The target is a restriction endonuclease from Microcella alkaliphila.

Target sequence: MTASAATGLAVAALVGALSTLRPTYTNEADLQRAIADHLTERGYTVQREVELSGADRIDIYLPVLRFGIEVKIKGNLSTVERQLTRYAASPAIDALILVTTRASHTRIPHTINDIPVAVHPLLEAGL

Starting binder sequence: DKLEKILPLILKEIKILIKELKELIKEGDEDNKVLVEQRASSLIEAVSSLMKFFEEVNNKEGKKEAEELEEEIEKIVEEFENN

The two are predicted to dock like this:
Amino acid sequence: MTASAATGLAVAALVGALSTLRPTYTNEADLQRAIADHLTERGYTVQREVELSGADRIDIYLPVLRFGIEVKIKGNLSTVERQLTRYAASPAIDALILVTTRASHTRIPHTINDIPVAVHPLLEAGL
Amino acid sequence: DKLEKILPLILKEIKILIKELKELIKEGDEDNKVLVEQRASSLIEAVSSLMKFFEEVNNKEGKKEAEELEEEIEKIVEEFENN
């Protein structure tokens, strides 16, 4: 089965979709909404603030792909990595995407618990 | 089964990105030249990977569609480079 290869292609396609977004935002909630609306307009099925297990809640979940998207505009590397590690343990997650304005987050591993992790920086300042 | 759900989404996204590339080129902004080249290169790579995947799983309809998308991207790049 080549489902792993298809997951990789879908991650790349999703990152491509995210790269076309030029969001205006004042906080993480605004950015989360902009991403969710952007993907909905492109035809993705989008759920927001989805509980994975226990108290873990991911900002955006794409149920057809089984992809989780987390949005960060602040936070240190180790705290964000631990959060993604908890999400990667969920049986509902086949890949994780971190949309971040923090360049330090690009050092997050590209795989956590055999789950692909893509980091998409929004480093376009313009403001 | 999961592949049957995911592949249409990938193809749909590629088609949208191609449409957006055409729109970016039509804007005619010289400041977008690098962005156009980067997006075109990424699309060619994605379509090539998709064609190889359809070959491996013997999906003739998917491969044909990917070939048509590749031809469309190549025409866009050729036209852009000739300007």

Every structure and every effect on binding below is a computer prediction, not a measurement.

Q: The starting binder is the first template, meaning the best design so far. Consider I6L in its first helix, where I6 packs against target L65. Does it raise, lower, or preserve predicted binding?

A: Lowers it sharply, and the candidate cannot be placed reliably on the target. Leucine is as large as isoleucine but branches farther from the backbone, so shape probably matters here.

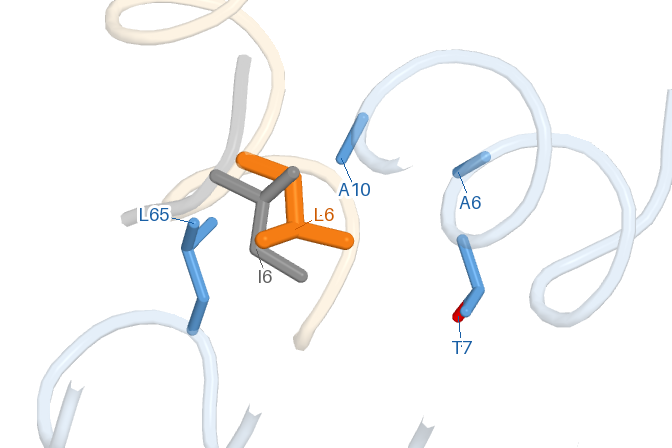
Binder change I6L near target A6, T7, A10 and L65, with the old side chain gray, the new one orange and the target's residues blue. These views use one predicted model apiece and draw its polar contacts as dashes; a bond that most other predictions lack is treated as absent in the text.

Q: Binder L3 rests on target A3, and binder L9 on target V64 and L65. R39 and L50, in the binder's second helix, graze target S19/T20 and target L9 respectively. Up, down, or flat: predicted binding after L3M, L9M, R39K and L50F?

A: Far down, with no dependable pose. Each change keeps its chemical class, which suggests that class alone is not enough, but none can be singled out.

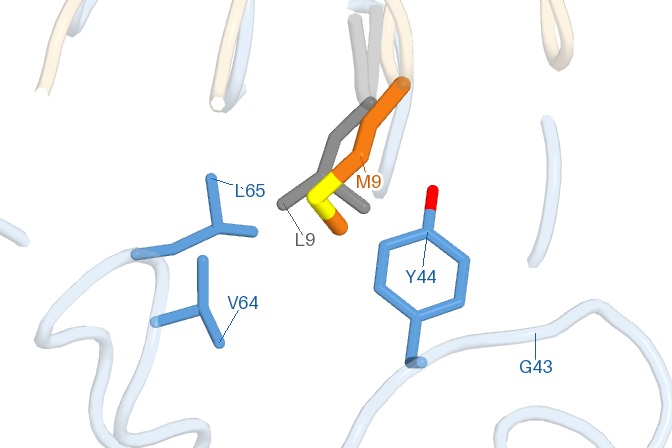
Binder change L9M beside target G43, Y44, V64 and L65.

Q: Binder E13 packs against target A13, A17 and Y44, forms a salt bridge with target R42 and hydrogen-bonds to Y44. Binder I16 leans on target R42, and binder F53, in the second helix, on target T2. Do E13M, I16Y, R39W and F53T together weaken or strengthen the modelled association?

A: They weaken it greatly, leaving the binder's placement uncertain. Methionine cannot replace glutamate's polar bonds, a plausible cause, though the other changes may contribute.

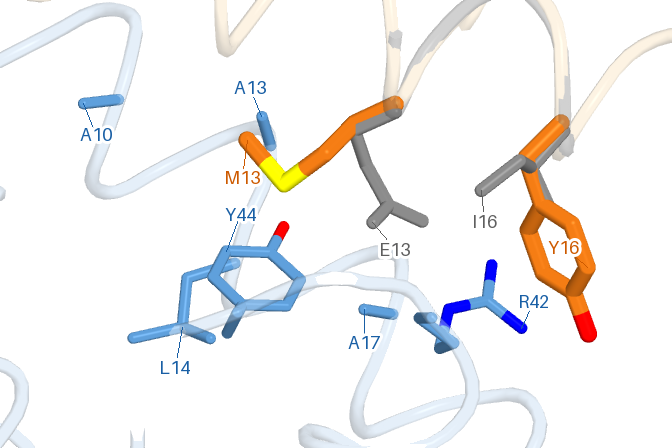
Binder changes E13M and I16Y, laid onto the template's pose, near target A13, A17, R42 and Y44.

Q: Consider K2R. Binder K2 forms a salt bridge with target D94 while lying near the like charge of target R66. Does the change raise, lower, or preserve predicted binding?

A: Preserves it, roughly, and the template stays. Arginine keeps the bridge, packs against target R66 and hydrogen-bonds to the backbone of target L65. Its charge still sits near R66, which may offset the gains.

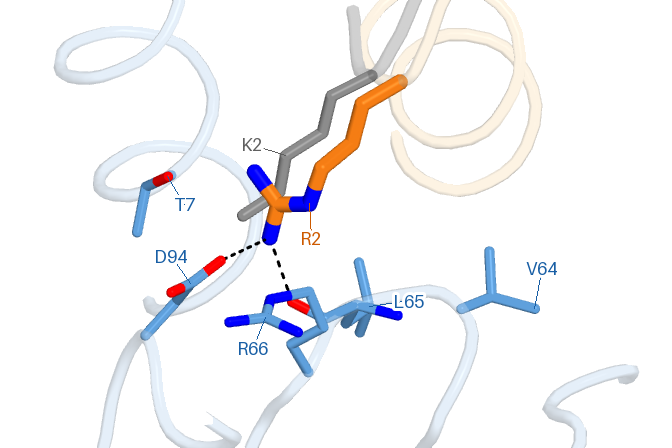
Binder change K2R near target L65, R66 and D94.

Q: Binder E20, in the first helix, lies against target T20 and pairs with the charge of target R42. Up, down, or flat: expected binding after E20W with K2N, I6L and F53S?

A: Steeply down, and no convincing complex emerges. I6L does this much alone, so little can be learned about the other changes.

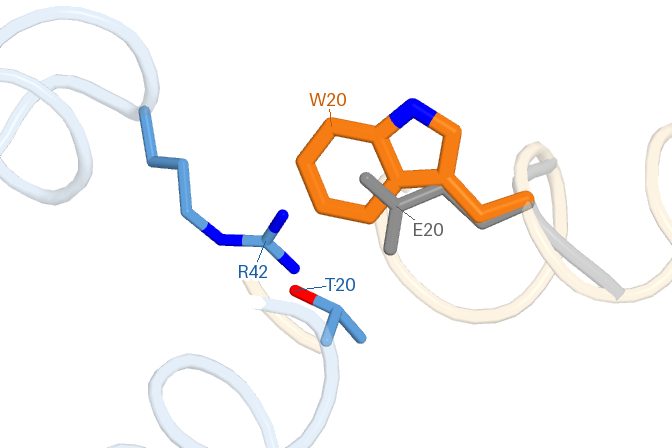
Binder change E20W, laid onto the template's pose, beside target T20 and R42.

Q: Does L9A, which trims the binder leucine touching target V64 and L65, weaken or strengthen the computed association?

A: Weakens it severely, with no trustworthy pose. A methyl group probably cannot reach across to this hydrophobic patch.

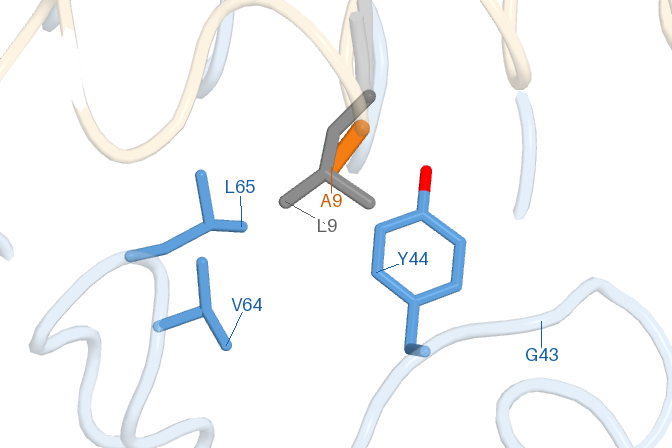
Binder change L9A, laid onto the template's pose, near target G43, Y44, V64 and L65.

Q: Consider E20Y alone, replacing the binder glutamate that meets target T20 and R42. Does it raise, lower, or preserve predicted binding?

A: Lowers it greatly, and the binder has no clear placement. Tyrosine cannot form the salt bridge, and its ring may also be too bulky.

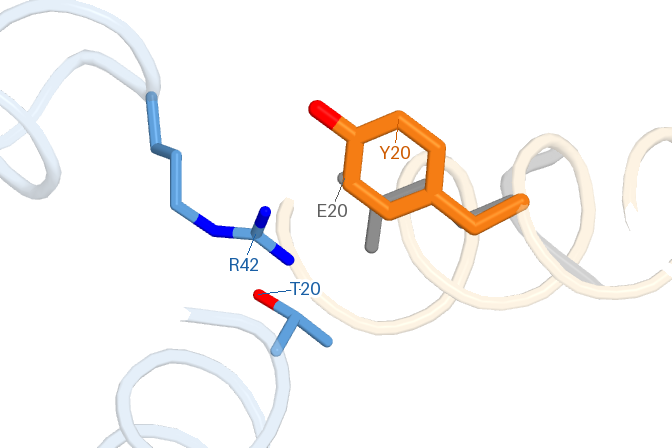
Binder change E20Y, laid onto the template's pose, beside target T20 and R42.

Q: E13D shortens the binder acid that touches target A13, A17, R42 and Y44. Up, down, or flat: modelled binding?

A: Down. Aspartate keeps the bridge to target R42 but loses the packing and hydrogen bond. The pose shifts, moving binder L3 from target A3 to A6, and binder L9 from target V64 and L65 to G43 and Y44. Glutamate's extra reach apparently lets it serve all its partners at once.

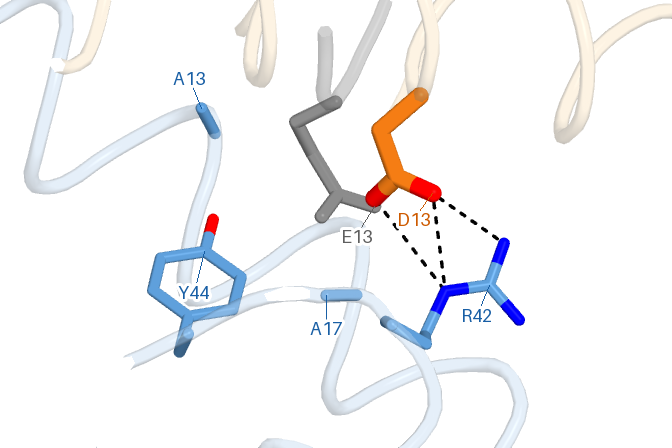
Binder change E13D near target A13, A17, R42 and Y44.

Q: Binder L17 sits against target G16, while binder K5 and V57 brush target V64 and T2 respectively. Do K5I, L17Q and V57H, with E13W at the acid paired with target R42, weaken or strengthen the predicted association?

A: They weaken it drastically, and the pose is unresolved. Trading that acid for a large ring is a likely cause, though it is not isolated.

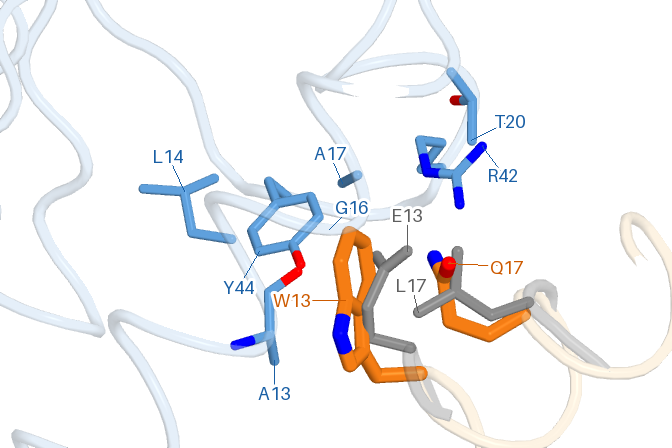
Binder changes E13W and L17Q, laid onto the template's pose, near target A13, G16, A17, R42 and Y44.

Q: Consider E13A, which removes the binder carboxylate bonded to target R42 and Y44. Does it raise, lower, or preserve computed binding?

A: Lowers it sharply, with no reliable pose. Alanine adds no bulk, so losing glutamate's interactions seems sufficient. Aspartate, which keeps the charge, costs less.

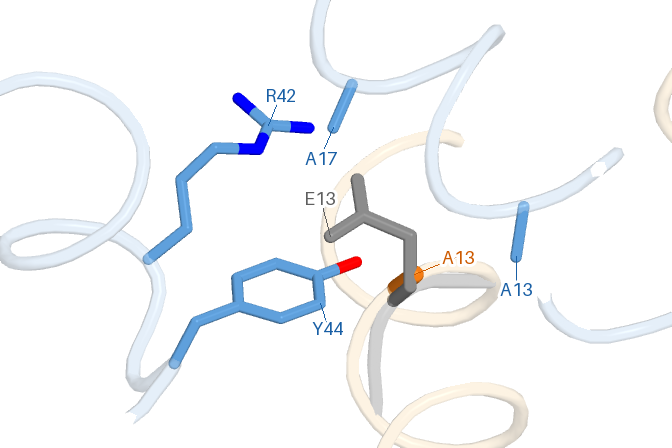
Binder change E13A, laid onto the template's pose, near target A13, A17, R42 and Y44.

Q: Binder K12 lightly touches target R42 and G43. K2I, L9V and F53A alter the binder residues facing target D94, V64/L65 and T2 respectively. Up, down, or flat: predicted binding after these and K12E?

A: Far down, and the complex is ill-defined. Losing a salt bridge while shrinking hydrophobic side chains could outweigh any attraction between binder E12 and target R42.

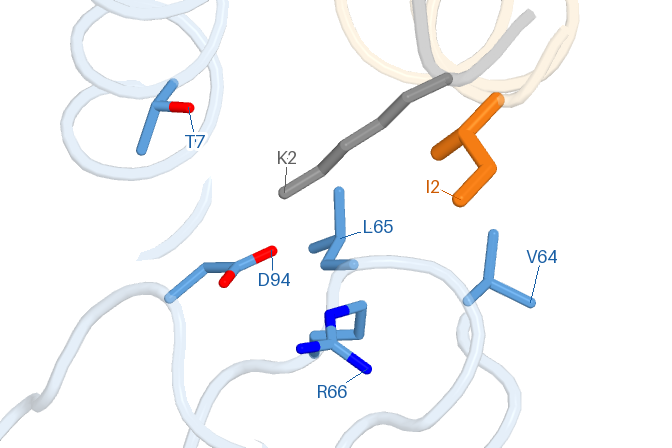
Binder change K2I near target L65, R66 and D94.

Q: Binder P8, in the first helix, makes no lasting contact with the target. Does P8A weaken or strengthen the modelled association?

A: Strengthens it greatly, and this candidate becomes the template. Binder A8 makes no steady contact either, but binder I6 now packs on target A6, and binder F53 on target A5 and A6, while binder L3 loses its packing on target A3. Proline lacks the backbone NH that a helix uses for hydrogen bonding, so alanine probably lets the helix form and seat more regularly.

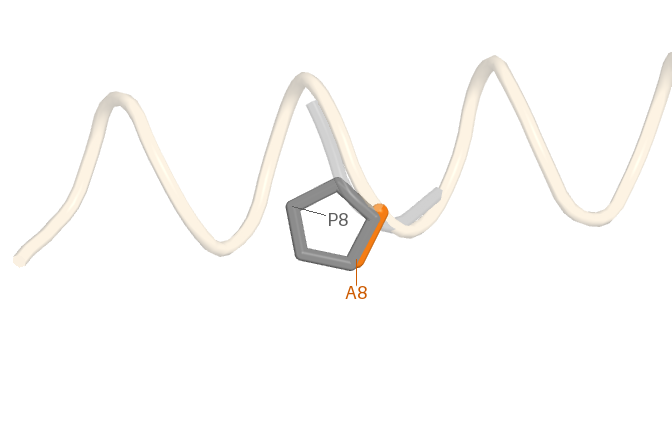
Binder change P8A, with no target residue close enough to be drawn.

Q: Consider I6L on this template, where binder I6 touches both target A6 and L65. Does it raise, lower, or preserve expected binding?

A: Lowers it steeply again, without a credible pose. The same result on both templates suggests that the site needs isoleucine's shape.

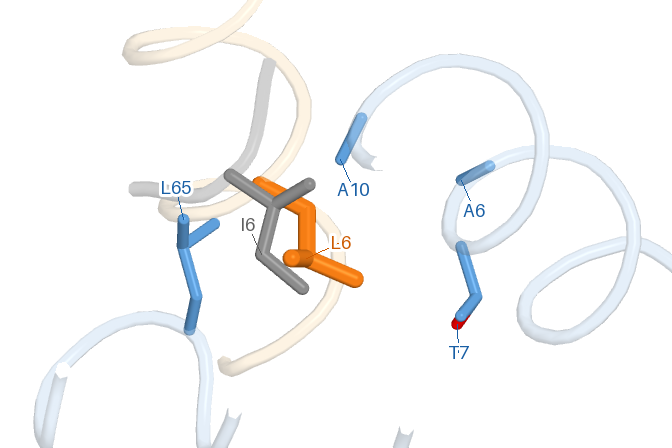
Binder change I6L near target A6, T7, A10 and L65.

Q: E20D shortens the binder acid lying against target T20 and R42. Up, down, or flat: predicted binding?

A: About flat, so the template keeps E20. Aspartate retains both the packing and the salt bridge. Binder S49 gains target L9, binder F53 trades target T2 for M1, binder E56 also meets M1, and binder R39 draws away from target R22. Given the tyrosine result, charge seems to matter more than length here.

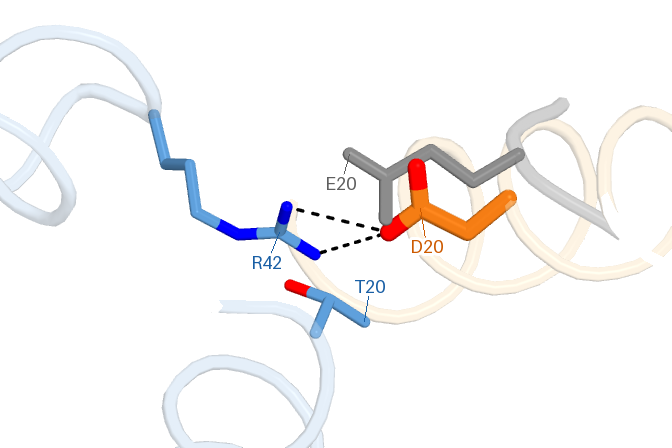
Binder change E20D beside target T20 and R42.

Q: Binder F53 now covers target T2, A5, A6 and L9, and binder L35, in the second helix, skims target R22. Do F53V and L35Y, with I6N and E13D at the sites facing target L65 and R42, weaken or strengthen the computed association?

A: They weaken it severely, leaving no settled pose. Asparagine is polar at a hydrophobic site, valine covers less than phenylalanine, and E13D is unfavorable on the earlier template. Any of these could contribute.

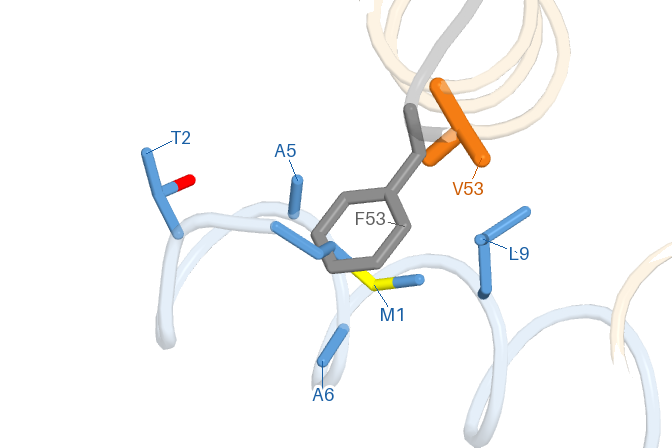
Binder change F53V near target M1, T2, A5, A6 and L9.

Q: Consider L3I, D31G, A46I and S49G. Binder L3 only grazes target T2 and A6. In the binder's second helix, D31 and A46 have no steady target partner, and S49 brushes target L9. Does the set raise, lower, or preserve predicted binding?

A: Raises it, and all four changes enter the template. Binder I3 packs on target A3 and binder I46 reaches target A12, while the glycines add no contacts. Better hydrophobic cover of these small alanines is a likely reason, though no single change can be credited.

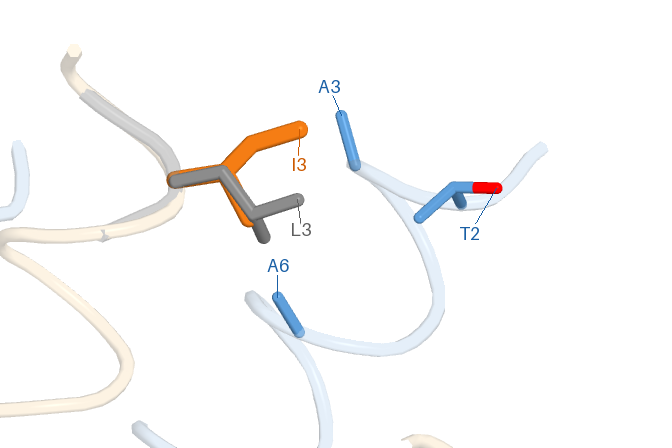
Binder change L3I near target T2, A3 and A6.

Q: Binder G49 makes only glancing contact with target L9. Up, down, or flat: modelled binding after G49V?

A: Down, even though valine packs against target L9. The contacts do not explain the loss. Perhaps a branched side chain crowds the space.

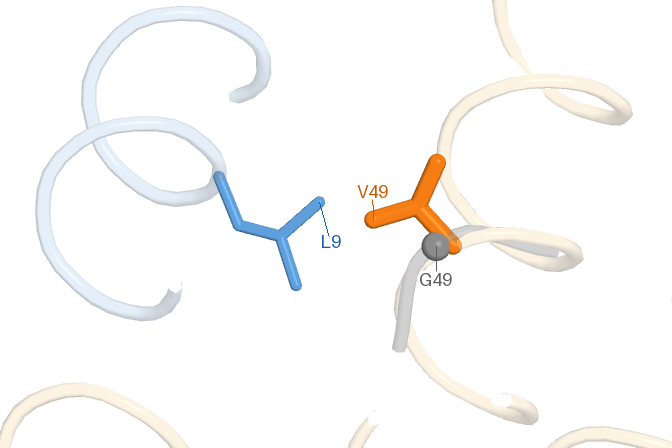
Binder change G49V beside target L9.

Q: Binder E13 and E20 both pair with target R42, binder R39 rests on target T20 near R22, and binder G49 skims target L9. Do E13D, E20D, R39N and G49N weaken or strengthen the predicted association?

A: They weaken it greatly. Binder D13 keeps target A13 and Y44, hydrogen bond included, but loses A17 and the R42 bridge. Binder D20 keeps its bridge but loses target T20, and binder N39 loses steady contact. Binder N49 still only skims target L9, while binder I10 gains target A13. Once again aspartate at 13 does only part of glutamate's job, which probably contributes.

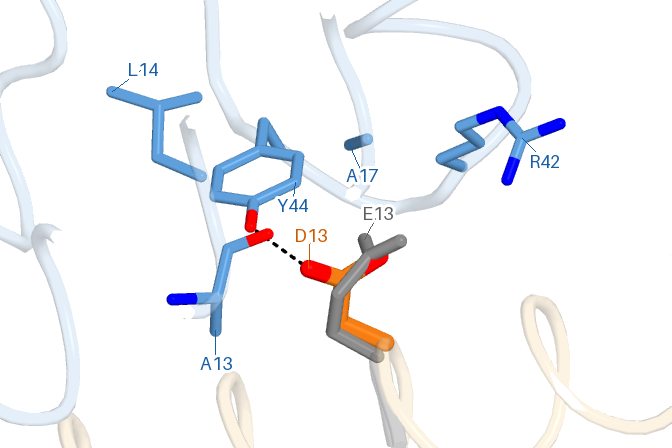
Binder change E13D near target A13, A17, R42 and Y44.

Q: Consider L35K, where the binder leucine lightly touches target R22. Does it raise, lower, or preserve expected binding?

A: Preserves it, roughly, and the template stays. Lysine brings a like charge near target R22, but at the edge of the interface, water may screen the repulsion.

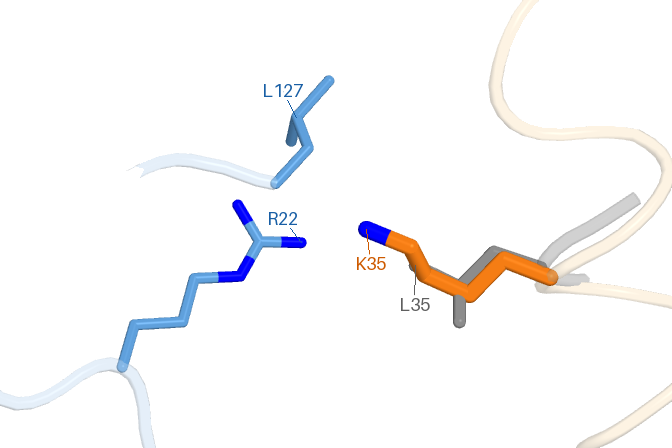
Binder change L35K near target R22 and L127.

The best design overall carries L3I, P8A, D31G, A46I and S49G. Its interface is confidently modelled, and it is predicted to bind far better than the start.

Final binder sequence: DKIEKILALILKEIKILIKELKELIKEGDEGNKVLVEQRASSLIEIVSGLMKFFEEVNNKEGKKEAEELEEEIEKIVEEFENN

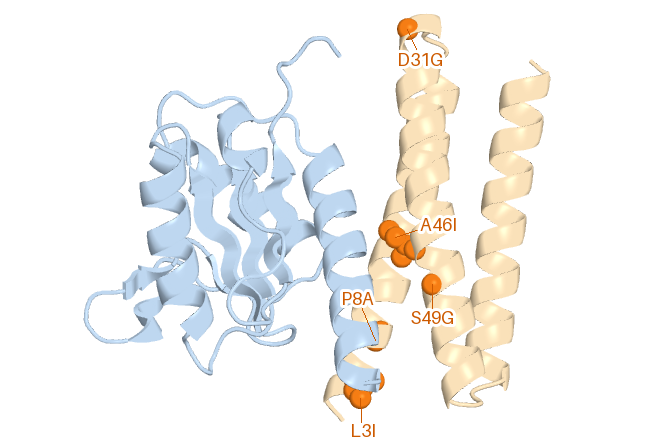
The whole final complex, with the target pale blue, the binder pale orange and side chains that differ from the start as orange spheres.

The predictions favor a regular first helix, with alanine rather than proline at binder position 8, and acids paired with target R42. Binder position 13 calls for glutamate, which also reaches target Y44, while position 20 accepts glutamate or aspartate. Lysine or arginine at binder position 2 pairs with target D94.

The rest of the modelled interface is mostly hydrophobic. The predictions favor binder I6 against target A6 and L65, and binder L9 against target V64 and L65. Binder I3, I10, L17, I46, L50 and F53 cover the target's alanine-rich first helix, and binder I16 and R39 rest on target R42 and T20 respectively, though none of these is varied alone.

In the binder, the predictions argue against leucine at 6, alanine at 9, shortening or removing the acid at 13, tyrosine at 20 and valine at 49.